# Side-chain swaps in a minibinder against a DUF1311 protein

The target is a DUF1311 domain-containing protein from Bacteroidota.

Target sequence: MKNTLFILSLIPYFATFGQTQAEMNEEAKKAHSLADKEMTLVYKTLMSNLTTQGEKDLLLAAQRAWITYKEAHCKALAHQYEGGSMMPLIYYNCLEEMTRQRMEQLNAYGQ

Starting binder: DNVEEAKELLEKIVYIFMYFLKKGELPKAEEELKKAKEVLENHPEIVTPGIVRLLEYFEKKLEKSKEKADQ

Folding the sequences together gives this model.
Amino acid sequence: MKNTLFILSLIPYFATFGQTQAEMNEEAKKAHSLADKEMTLVYKTLMSNLTTQGEKDLLLAAQRAWITYKEAHCKALAHQYEGGSMMPLIYYNCLEEMTRQRMEQLNAYGQ
Amino acid sequence: DNVEEAKELLEKIVYIFMYFLKKGELPKAEEELKKAKEVLENHPEIVTPGIVRLLEYFEKKLEKSKEKADQ
């Protein structure tokens, strides 16, 4: 039943993860940028398939309103952590999540 | 100092939580969220309304991810 000092290393708790906060912030920023590019392709493809100007105008208005909403919403969420090192992580993950949800909405539009 | 160490520990736990959540490793994400709550219980001096609301937000994200995985 005797444990050695080696068992004290059983608390590898904080050593199980190799990324820094700065790297994770950058990854979150890149993930949002990628999602944004993917959504833009989906949006442009959907727009190109519309046959009336009325439909195009409605989709454009919806997309512009959604972009404004996404940025305002995620800024408000991240503001609760303003001044902390976690604010960029929260902001960019929020942006990515909302952008991927928008892609799902746009993909369903043409069904 | 203990206050700064507790803040740094909380931030590290949140980053690891987000990593596991994004990878879909939900049991590991849940364990990290539990650790974050324990840090706050052990260090009430670092607790703010903002931190509490953000942990509630993370908890809801975890629950939504669990529901999606169950489908």

Every structure and binding outcome here is computed, not measured.

1. V14A/M18E changes helix 1 of the starting binder, our first baseline, which has no reliable pose to read contacts from. If these swaps are introduced, binding is predicted to weaken. The candidate also lacks a reliable pose, so contacts cannot explain the drop.

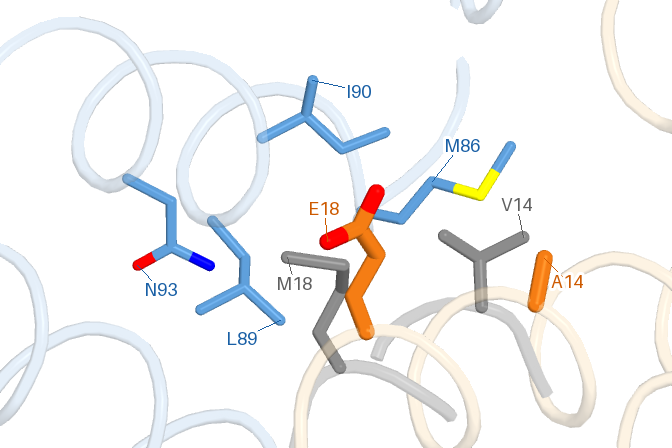
V14A/M18E near target M86, L89, I90 and N93, with old side chains gray, new ones orange and target residues blue. Only one of the repeated predictions is pictured each time, with dashes for its possible hydrogen bonds; the discussion ignores those that don't recur across predictions.

2. E11W/Y15W puts tryptophans at two helix 1 positions whose partners are still unknown. Predicted binding worsens. Again no trustworthy pose emerges to show why, and the baseline stays.

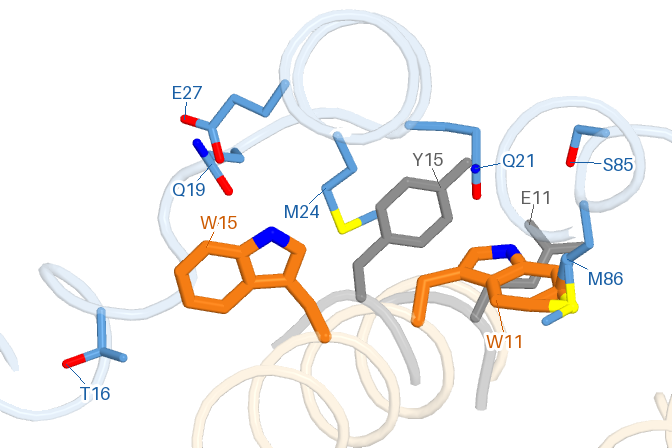
E11W/Y15W near target Q21, M24, S85 and M86.

3. K12H/I16A shortens two helix 1 side chains, also without known contacts. The candidate's modelled affinity is higher than the baseline's, so both swaps carry forward. A pose appears: binder H12 lies against target L10, Y13, F14 and M24 and hydrogen-bonds to the Q19 backbone, while binder A16 meets target Y13 and F17. Together, the shorter residues may let the helix approach this aromatic patch.

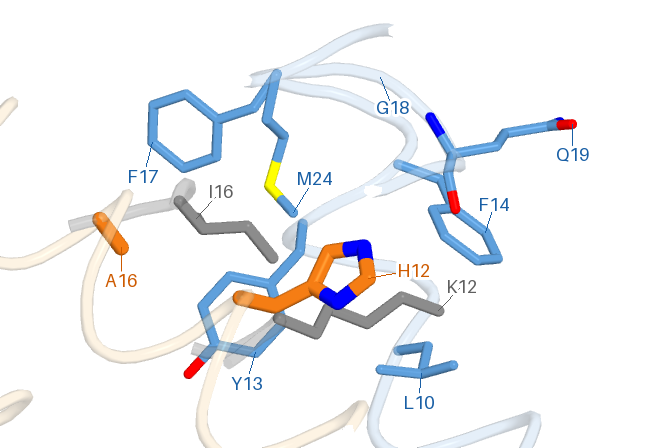
K12H/I16A near target L10, Y13, F14, F17, Q19 and M24.

4. K22R/L54W replaces a helix 1 lysine salt-bridged to target E96 and a helix 3 leucine touching target Y81 and I90. Following these swaps, the target is expected to be bound far better, and the candidate becomes the baseline. The pose shifts: binder R22 pairs with target E27, and binder W54 rests on target I90 and N93, hydrogen-bonding to the latter. Both new side chains combine broad surfaces with hydrogen-bond donors, which may help, though their effects cannot be separated.

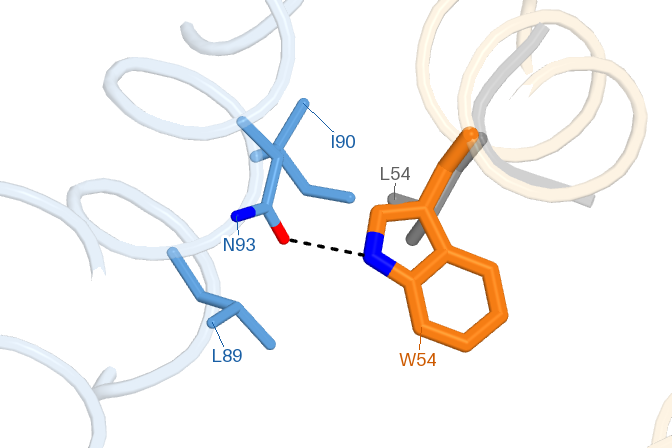
L54W near target L89, I90 and N93, with the old binder laid onto the new pose.

5. H12M/E32K alters helix 1 and helix 2 residues that both touch target Y13, the glutamate also hydrogen-bonding to it. Computed affinity decreases sharply relative to the baseline. The candidate has no dependable pose, perhaps because the setting around that tyrosine is disrupted.

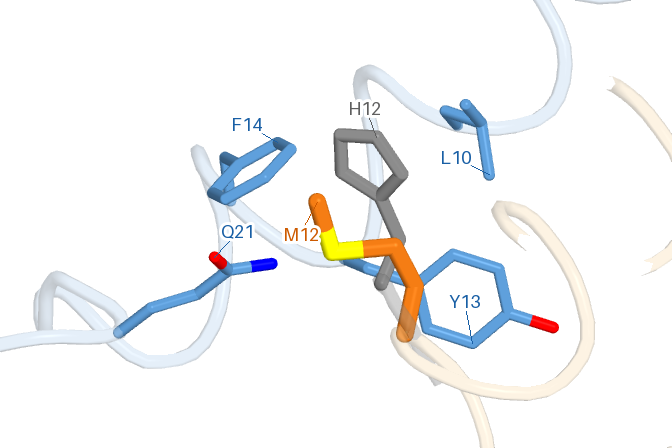
H12M near target L10, Y13, F14 and Q21.

6. E5K/M18F/I51L changes helix 1 residues touching target F6 and L89, respectively, and a helix 3 residue grazing target Y81, M86 and I90. The swaps give an improved predicted affinity, and all three are kept. Binder K5 adds a hydrogen bond to target N3, binder F18 spans target L89, I90 and N93, and binder L51 settles against target Y81. Binder Y15 also gains a hydrogen bond to target S85. Fuller packing and the new bonds plausibly share the credit.

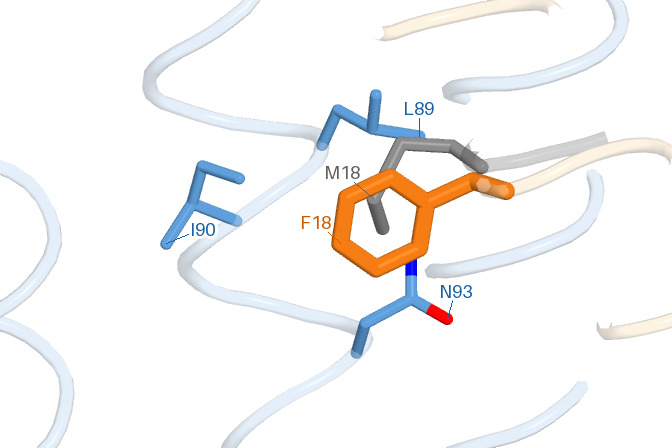
M18F near target L89, I90 and N93, with the old binder laid onto the new pose.

7. V14I/Y19L edits helix 1, where the valine touches target M86 and the tyrosine touches target F17 and M24. If these swaps are made, binding is expected to weaken greatly. The pose becomes uncertain. Crowding by isoleucine or loss of the aromatic ring could be responsible.

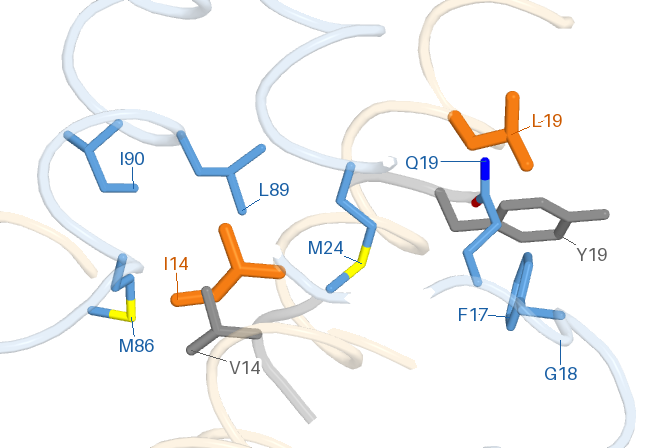
V14I/Y19L near target F17, M24 and M86.

8. E11P/F18S also edits helix 1. The glutamate touches target Q21 and M86 and hydrogen-bonds to S85, while the phenylalanine covers target L89, I90 and N93. Modelled binding worsens severely, and no reliable pose remains. Proline may distort the helix, and serine is probably too small and polar to replace the ring.

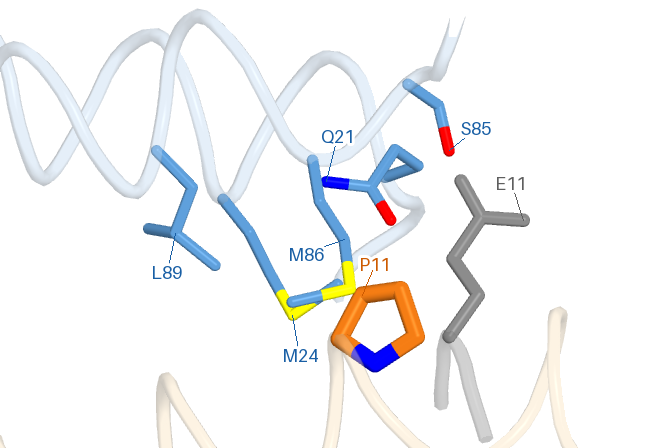
E11P near target Q21, S85 and M86.

9. K23E/E32K/T48I changes a helix 1 lysine grazing target Q19 and E27, the helix 2 glutamate bonded to target Y13, and a loop threonine brushing target Y81. The candidate's predicted affinity is much lower than the baseline's, and its placement is unresolved. E32K also features in candidate 5, making it a suspect, but it is never tested alone.

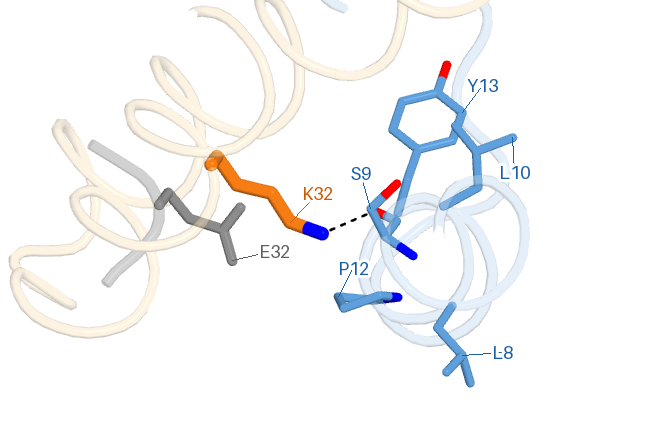
E32K near target S9, L10 and Y13.

10. K5R/Y57F replaces the helix 1 lysine contacting target N3 and F6, and a helix 3 tyrosine that touches target L77 and hydrogen-bonds to E97. Following these swaps, the target is predicted to be bound about as well as before, and the baseline stays. Binder R5 keeps the lysine's partners, while binder F57 meets target L77, I90, N93 and C94. Extra packing may offset the lost hydroxyl bond.

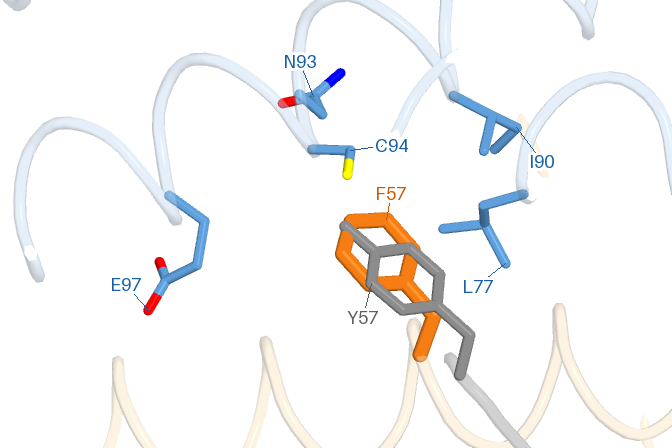
Y57F near target L77, I90, N93, C94 and E97.

11. E11D/Y15L trims two helix 1 residues that share target Q21, S85 and M86. The tyrosine also reaches target M24, N25 and L89, and hydrogen-bonds to N25 and S85. Computed affinity falls far below the baseline's, with no credible pose. Aspartate may not reach far enough, and leucine's side chain cannot hydrogen-bond.

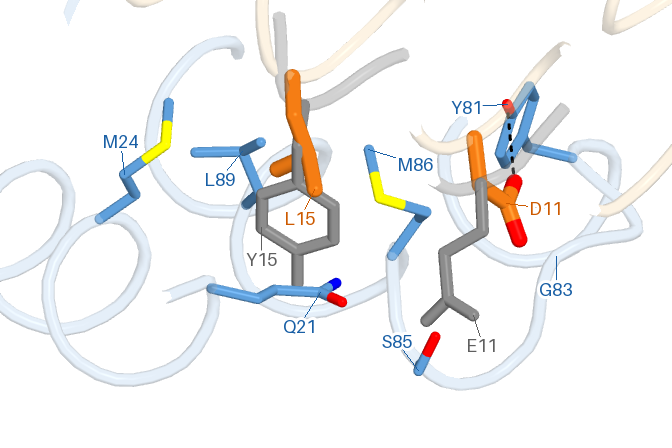
E11D/Y15L near target Q21, M24, S85, M86 and L89.

12. L51N/W54F changes helix 3. The leucine touches target Y81, and the tryptophan now sits among target A78, Y81, G83, M86, M87 and I90, hydrogen-bonding to the L77 backbone. The swaps leave predicted affinity badly compromised. Binder N51 only skims target Y81, while binder F54 touches target L77, Q80, Y81 and I90 without the backbone bond. Binder Y15, R22 and Y57 each lose a hydrogen bond too, suggesting a looser fit overall.

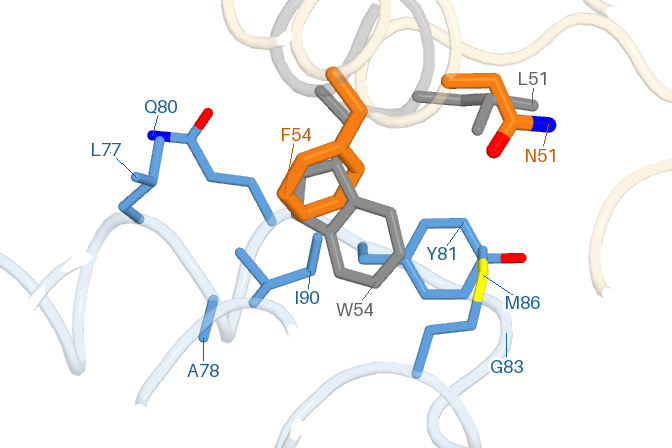
L51N/W54F near target L77, Q80, Y81, M86 and I90.

13. K5E/L51D puts acids in place of the helix 1 lysine at target N3 and F6 and the helix 3 leucine at target Y81. If both are introduced, binding is predicted to weaken drastically. No convincing pose survives. Since candidate 4 docks with E5, a charge against the target's Y81 ring seems the likelier problem.

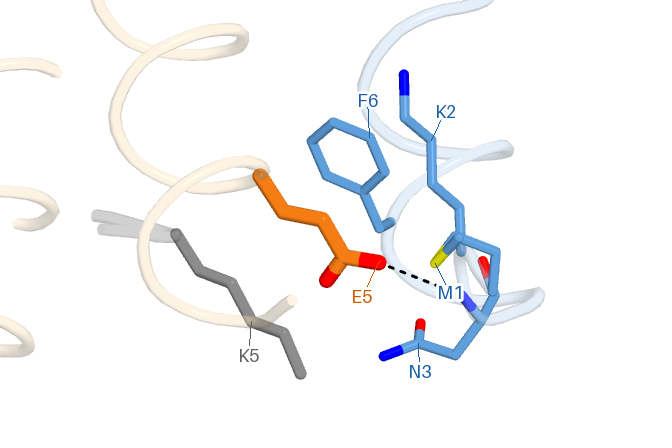
K5E near target M1, K2, N3 and F6.

14. E11Q/R22Q/K64D alters the helix 1 glutamate bonded to target S85, the helix 1 arginine now contacting target E27, N93 and E96, and a helix 3 lysine brushing target E97 and Q101. Modelled binding worsens greatly. Binder Q11 bonds to target Q21 instead, binder Q22 loses the salt bridge to target E96 and the hydrogen bond to N93, and binder D64 sits near target E97. Less attraction and new repulsion at this acidic patch probably contribute.

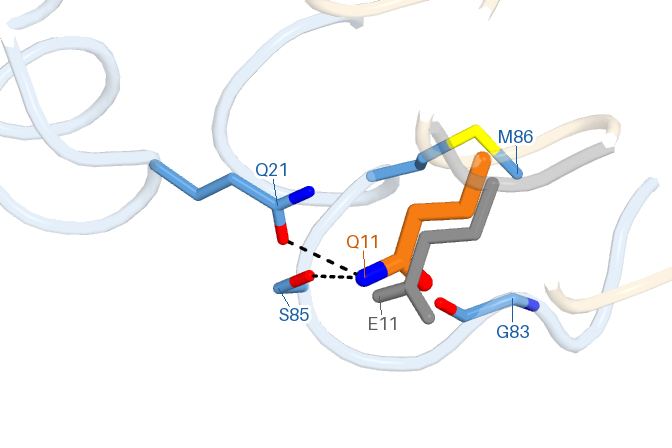
E11Q near target Q21, G83, S85 and M86.

15. Y15N/R22Y/Y57V spans helices 1 and 3, replacing the tyrosine bonded to target N25 and S85, the arginine paired with target E96, and the tyrosine bonded to target E97. The candidate's expected affinity is far lower than the baseline's. It cannot be placed reliably, possibly because several anchors go at once.

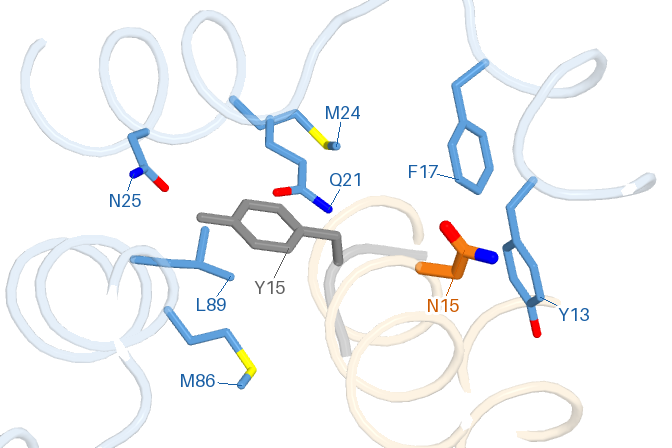
Y15N near target Q21, M24, N25, M86 and L89, with the candidate laid onto the earlier pose.

16. K5R/E11L/L51K changes the helix 1 residues bonded to target N3 and S85, plus the helix 3 leucine on target Y81. Following these swaps, the target is predicted to be bound far worse than by the baseline. Binder R5 keeps its bond, but binder L11 touches only target M87, and binder K51 leaves target Y81 to graze Q80 and E82. Binder Y15 also loses a bond to target S85. The losses at S85 and Y81 seem the likeliest causes.

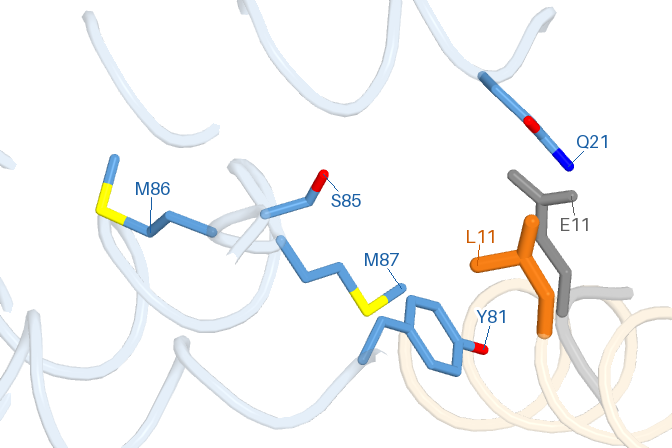
E11L near target Q21, Y81, S85, M86 and M87.

The best design is candidate 6, carrying E5K/K12H/I16A/M18F/K22R/I51L/L54W. Its interface is confidently modelled, and its predicted binding is far better than the starting binder's.

Final binder: DNVEKAKELLEHIVYAFFYFLRKGELPKAEEELKKAKEVLENHPEIVTPGLVRWLEYFEKKLEKSKEKADQ

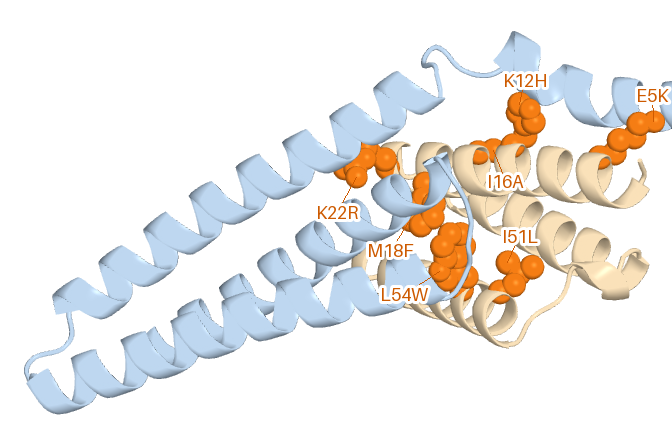
The final complex, with the target pale blue, the binder pale orange and side chains that differ from the start as orange spheres.

What does this target want? Because swaps come in groups, each positional preference is an inference. The predictions favor aromatic binder residues over the target's hydrophobic stretch from L77 to I90: Y15, F18 and W54, supported by a nonpolar L51. Against target Y13 and F17, they favor binder H12, a small A16 and an aromatic Y19.

They also favor polar anchors: binder E11 and Y15 at target S85, binder E32 at target Y13, and a positive binder R22 by target E27 and E96. Lysine or arginine seems acceptable at binder position 5, as does tyrosine or phenylalanine at 57. The predictions argue against shrinking the binder's interface aromatics, putting proline in helix 1, making position 51 polar or charged, reversing the charge at 32, or placing an acid beside target E97.